The binder covers a face of the small ribosomal subunit protein bS6 from Alphaproteobacteria, where strands offer aliphatic and aromatic side chains, bordered by loops and charged groups. All structures and effects on binding here are a prediction model's presumably reasonable guesses, not measurements.

Target sequence: MALYEHLLIARQDISAQAVDALATHLKTIVEGEGGKVEKQEYWGLRGLAYRIKKNRKGHYVLLNINAPAKAVIELERQLKINEDVLRFLTVKVEAFEVSSNKARRDDRADKPEAENTEELV

Starting binder, a 64-residue minibinder: NLFEEIIRKLEESGPPSKEDAIAILAQFRAEVEDAEDRKQFKMAARYVWEEYGKSPMIEGILKQ

Predicted starting complex, target first:
């Protein structure tokens, strides 16, 4: 078991739902190999340093992965054949990044999106 | 070379955030094809670590 930070770049024109489905698929792969995705952060639709397959932007998603190395090997193998994936980077780390301010909105999106559901008086 | 390309991109838009610097490195990872490219990628990662902030991802790149 080891800790990995995984940054995924998905093509510009897929929906937010498709990005979430892709992240969920990766979680399933990791769990199937005995690991866990400890955190998912959506960094937003950001400009690319250069165009990839005619995309000028990409959806950036960070996953904190605690898993055996074979989980990462299988994860990357599947990403290489996924048509929605432009780039990815997986790095073994000694500890996860404590926080990312860019993920604030996405923290809220991990819960049911309800405007302050509080009905007081 | 790869290092110079990465540094140029880091500096084109003004000072990036640490996350933007990491995102640029992640995009360029695919351009690493041989040992020289890997060396230059690690040089760029060290530059990011020193100039834009420490992160576990950058430290992991440097240990590869």

The binder's second helix lies across the target's Trp43, Tyr60, Leu7 and Leu89 and reaches the loop around Tyr50. Its fourth helix meets the target from Val91 to Glu97. Each design is built on, and compared with, the best design so far.

The first design combines P56W and K63R in the fourth helix. Pro56 rests against the target's Val93, Ala95, Phe96 and Glu97, while Lys63 forms a salt bridge with its Glu94. Predicted binding is much weaker. The model finds no reliable placement for the binder; tryptophan may be too bulky for proline's spot.

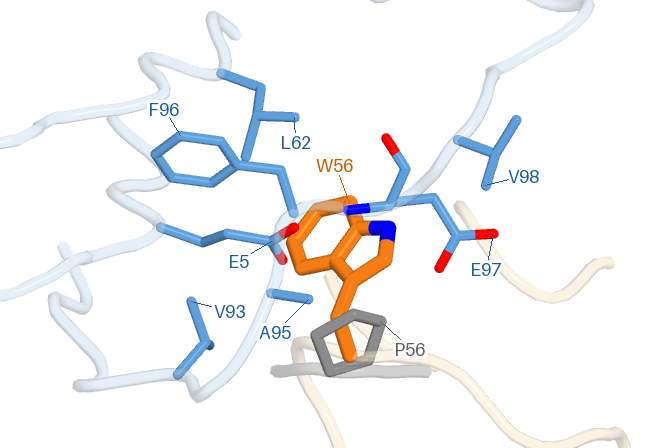
P56W overlaid on the earlier pose near the target's Val93 and Phe96, with the old side chain gray, the new one orange and target residues blue. Each close-up shows one of several predicted models, with close polar atoms joined by dashes; some don't hold up in repeat predictions, and the text doesn't count them.

Next come Q27R and P56H. Besides that proline, they replace the second helix's Gln27, which lies along the target's Leu48, Ala49, Tyr50 and Ile52 and hydrogen-bonds to that loop's backbone. The pair is predicted to diminish binding sharply. No dependable pose emerges, and either larger side chain could be disrupting a close fit.

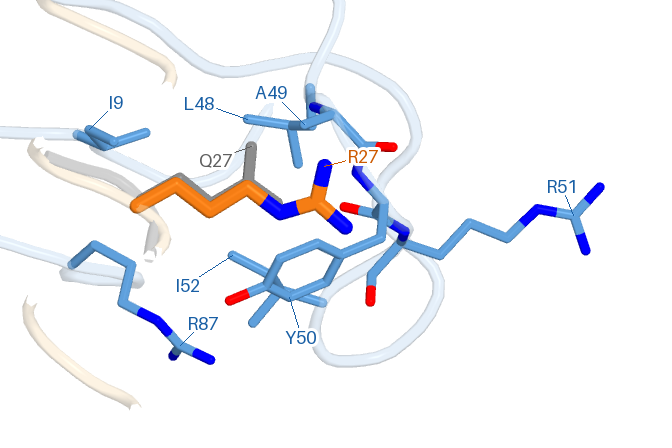
Q27R overlaid on the earlier pose, by the target's Ala49, Tyr50 and Arg87.

K18R and R29L alter the second helix, where Lys18 pairs with the target's Glu97 and Arg29 leans on its Leu89. Predicted binding is weaker. With the pose uncertain, contacts cannot say which change is responsible.

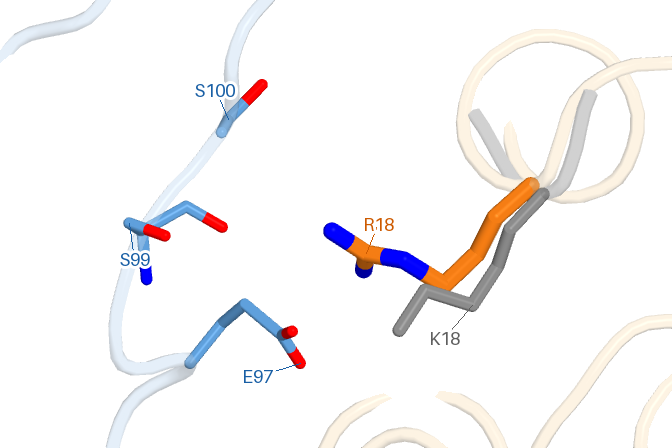
K18R overlaid on the earlier pose, near the target's Glu97.

P56G, made alone, removes the ring that touches the target's Val93 and Ala95 to Glu97. This is predicted to diminish binding, and the binder has no clear placement. Since larger replacements also appear in weaker designs, proline's compact shape and rigid backbone probably both matter.

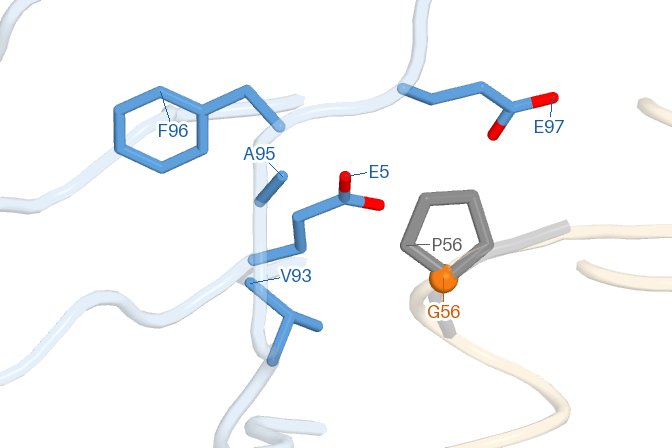
P56G beside the target's Val93, Ala95, Phe96 and Glu97.

A26M and F28N change two second-helix residues: Ala26 sits on the target's Leu7 and Leu89, and Phe28 on its Ala49 and Tyr50. Predicted binding is far weaker, with no trustworthy pose. Methionine may be too long, or asparagine a poor substitute for an aromatic ring.

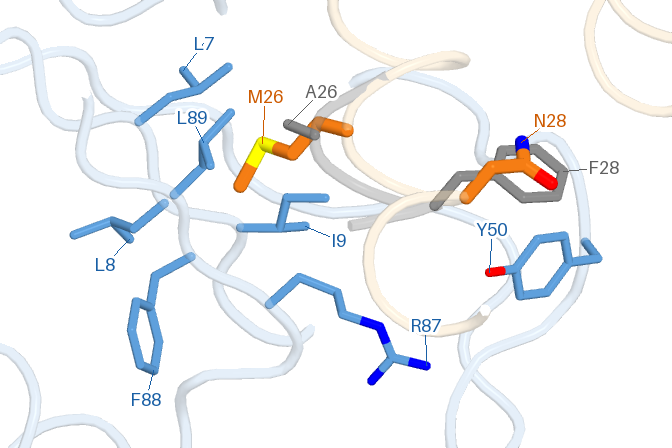
A26M and F28N, with the target's Leu7, Tyr50 and Leu89.

A26V changes only the alanine facing the target's Leu7 and Leu89. It is predicted to boost binding, making this the best design so far. Valine keeps both contacts and adds the target's Phe88, although the binder's Pro56 and Ile61 lose touch with the target's Ala95 and Val91, respectively. A short, branched side chain seems to fill this hydrophobic patch better.

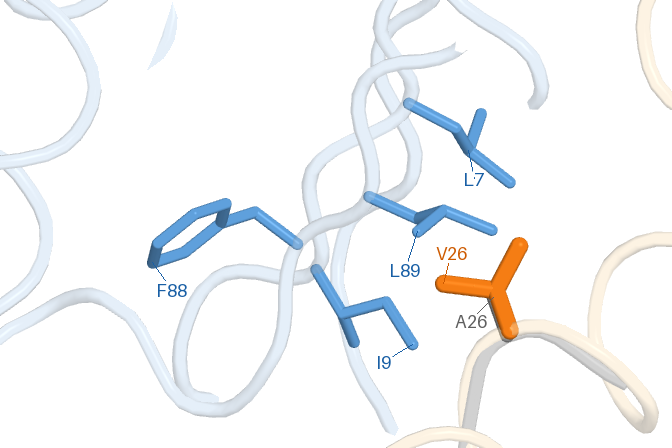
A26V among the target's Leu7, Phe88 and Leu89, with the old binder overlaid on the new pose.

With Val26 in place, R29L is paired with K39N. Arg29 touches the target's Leu89, while Lys39, in the third helix, has no lasting contact. Predicted binding is weaker. Leucine still meets Leu89, so the contacts do not explain the decline, though R29L is now shared by two weaker designs.

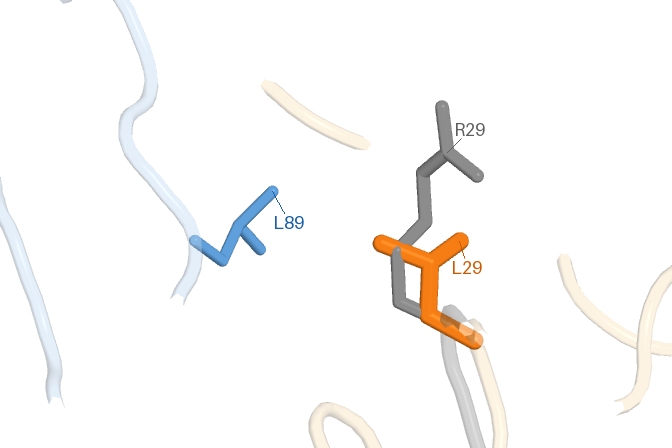
R29L next to the target's Leu89.

E31A comes with M43R. The binder's Glu31 packs against and hydrogen-bonds to the target's Tyr50 and forms a salt bridge with its Arg87; the binder's Met43 has no steady partner. Together they are predicted to diminish binding. Neither new residue engages the target, so losing glutamate's polar links is the likelier cause.

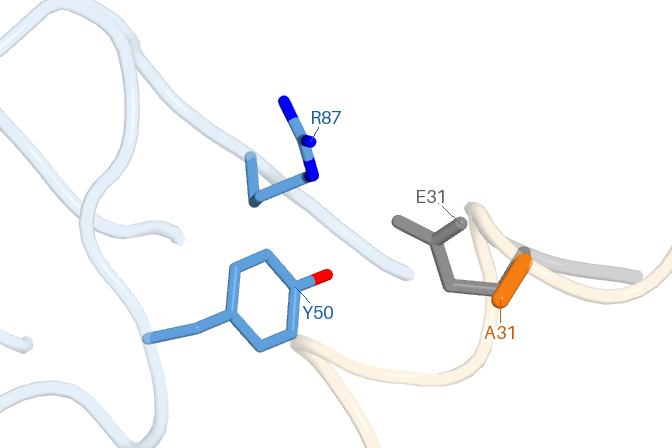
E31A with the target's Tyr50 and Arg87.

S13K, in a binder loop, is combined with K18R. Neither Ser13 nor Lys18 holds a steady contact in the best design so far. Predicted binding is much stronger, and both changes are kept. Lys13 makes no lasting contact, but Arg18 forms a salt bridge with the target's Glu97, and the binder's Met57 now reaches the target's Leu7. Arginine's broad charged tip may hold the glutamate better than lysine does, though its effect is not isolated. Its earlier appearance in a weaker design may reflect the accompanying R29L.

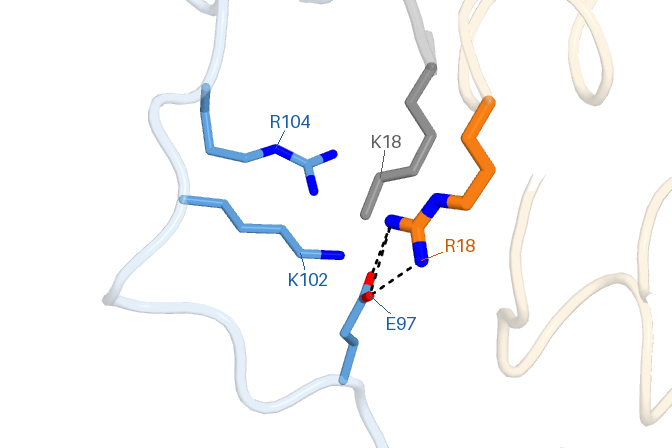
K18R with the target's Glu97, Lys102 and Arg104.

M57D replaces a fourth-helix methionine that nestles against the target's Glu5, His6, Leu7 and Val91 and makes a backbone hydrogen bond to Glu5. The change is predicted to diminish binding greatly, and no convincing pose remains. Aspartate presumably gives up nonpolar packing while bringing a negative charge close to Glu5.

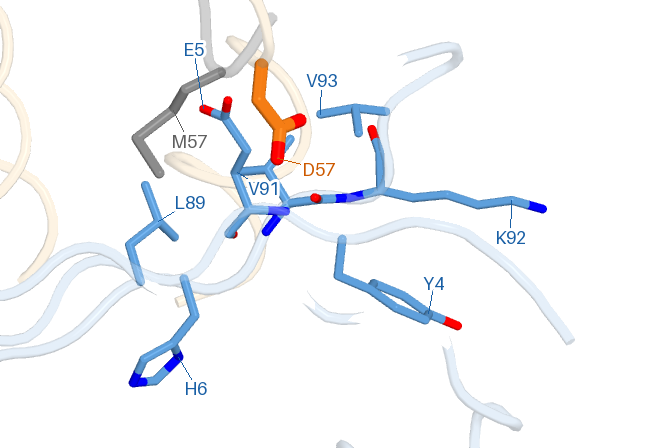
M57D overlaid on the earlier pose, near the target's Glu5, His6 and Val91.

The next design carries E19Q and G60A. The binder's Glu19 lies on the target's Trp43 and forms salt bridges with its Arg46 and Arg104, while the binder's Gly60 only grazes the target's Val91 and Lys92. Predicted binding is weaker. Gln19 keeps Trp43 but trades the salt bridges for a hydrogen bond to Arg46. Ala60 presses on Val91, and the binder's Met57 loses the target's His6 and Leu7. Either the lost charge or crowding by the new methyl group could be responsible.

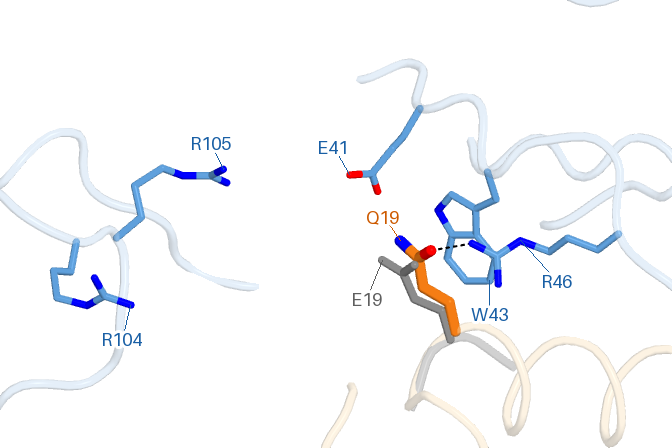
E19Q with the target's Trp43, Arg46 and Arg104.

A23G and A30V change second-helix alanines that touch the target's Tyr60 and Arg87, respectively. Predicted binding is stronger, and both are carried forward. Gly23 only brushes the target, and Val30 stays on Arg87. The binder's Gln27 shifts, giving up some loop contacts to touch the target's Ile9 and hydrogen-bond to its Tyr60, while the binder's Ser17 gains a hydrogen bond to the target's Arg46. Shrinking one side chain and enlarging another may let the helix settle differently.

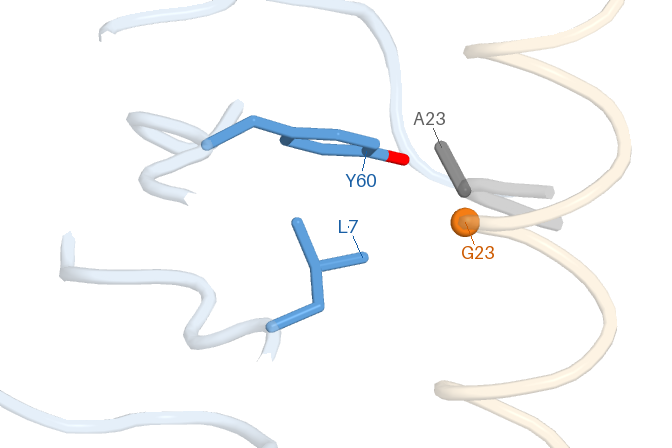
A23G beside the target's Leu7 and Tyr60.

K9A and I24Y both concern the target's Ala49. The first helix's Lys9 touches it and hydrogen-bonds to its backbone, and the second helix's Ile24 rests on it. Predicted binding is about the same, so neither is kept. Ala9 hardly reaches the target, whereas Tyr24 covers both Leu48 and Ala49; added packing may offset the lost hydrogen bond.

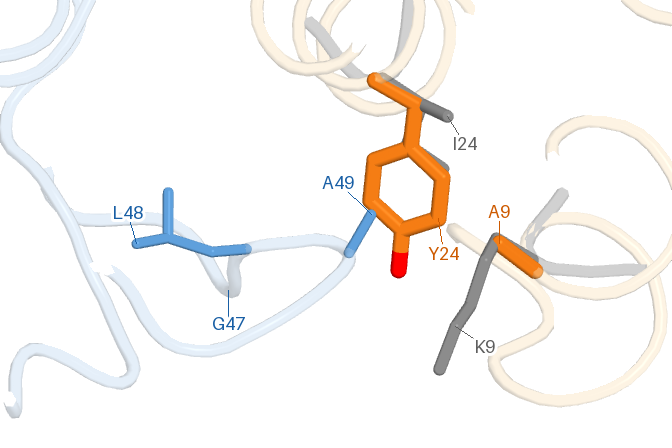
I24Y and K9A by the target's Leu48 and Ala49.

At the binder's C-terminus, K63R and Q64I replace the lysine paired with the target's Glu94 and a glutamine that skims its Val91. Predicted binding hardly moves, and both are set aside. The new side chains make only glancing contact, suggesting that this salt bridge matters little and that P56W was the first design's main liability.

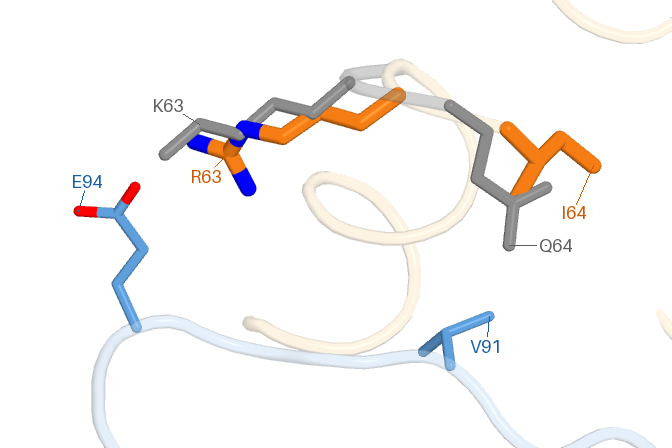
K63R and Q64I near the target's Val91 and Glu94.

I22F is tried with Q27L. The binder's Ile22 lies on the target's Trp43, and its Gln27 hydrogen-bonds to the target's Ala49, Tyr50, Tyr60 and Arg87. These changes are predicted to diminish binding severely. Phe22 still meets Trp43, and Leu27 packs widely, but only its backbone hydrogen bond to Tyr50 survives. Leucine lacks glutamine's amide, a plausible cause, although the bulkier Phe22 may contribute.

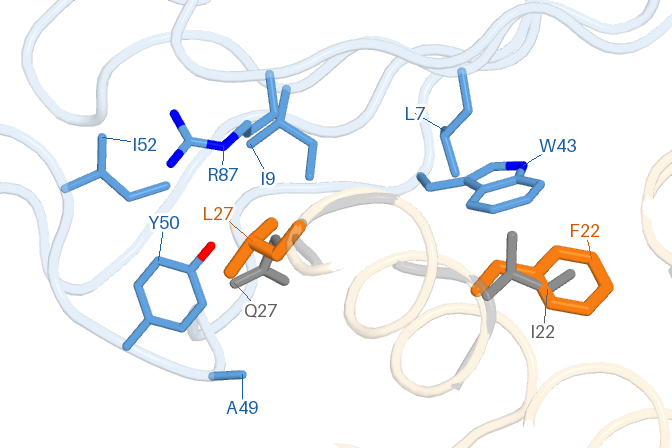
Q27L and I22F with the target's Trp43, Ala49, Tyr50 and Arg87.

E19Q returns alone, at a stage when the binder's Glu19 touches only the target's Trp43. Predicted binding is essentially unchanged, so glutamate stays. Gln19 keeps Trp43 and both touches and hydrogen-bonds to Arg46. This casts suspicion on G60A in the earlier pair, though Glu19 then had salt bridges to lose.

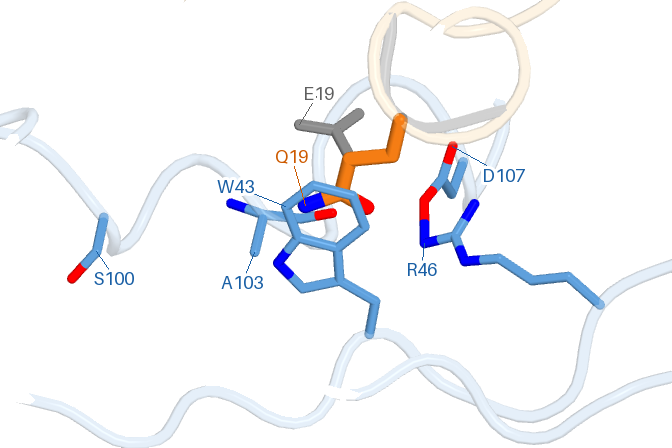
E19Q beside the target's Trp43 and Arg46.

K54S shortens a binder loop lysine that just reaches the target's Glu97. Predicted binding stays level, and the change is not kept. Serine's contact is equally faint, so this position probably contributes little.

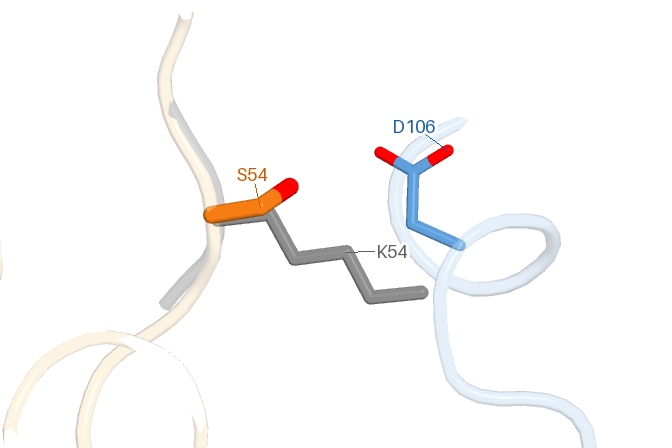
K54S near the target's Asp106, with the old binder overlaid on the new pose.

The best design overall carries S13K, K18R, A23G, A26V and A30V. Its modelled interface is confident, and its predicted binding is much stronger than the starting binder's.

Final binder: NLFEEIIRKLEEKGPPSREDAIGILVQFRVEVEDAEDRKQFKMAARYVWEEYGKSPMIEGILKQ

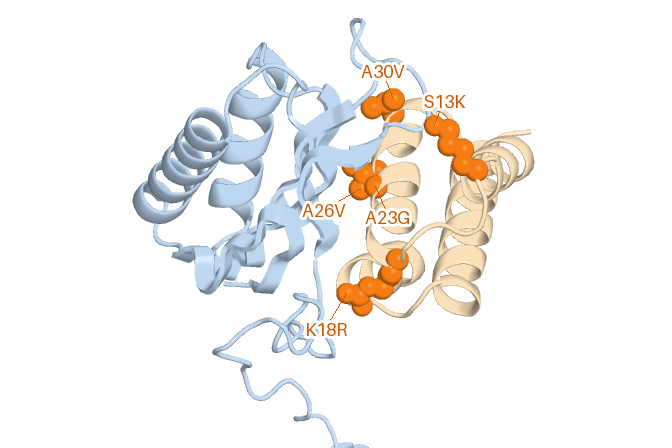
The final complex, target pale blue and binder pale orange, with side chains that differ from the start as orange spheres.

On this target, the predictions favor well-fitted nonpolar side chains over the strands: valine at binder position 26 for the target's Leu7, Phe88 and Leu89, methionine at 57 for its Leu7 and Val91, and proline at 56 by its Val93. Each is supported by a single change. Paired changes, which are less conclusive, favor glutamine at 27 for hydrogen bonds around the target's Tyr50 and Tyr60, arginine at 18 for its Glu97 (alongside the binder's Lys13), and glycine at 23 with valine at 30. They also argue for retaining the binder's Ile22, Phe28, Arg29, Glu31 and Gly60.

The predictions disfavor a negative charge at binder position 57, replacing Pro56, and probably a long side chain at 26 or the loss of the amide at 27. Positions 19, 54, 63 and 64 appear more forgiving.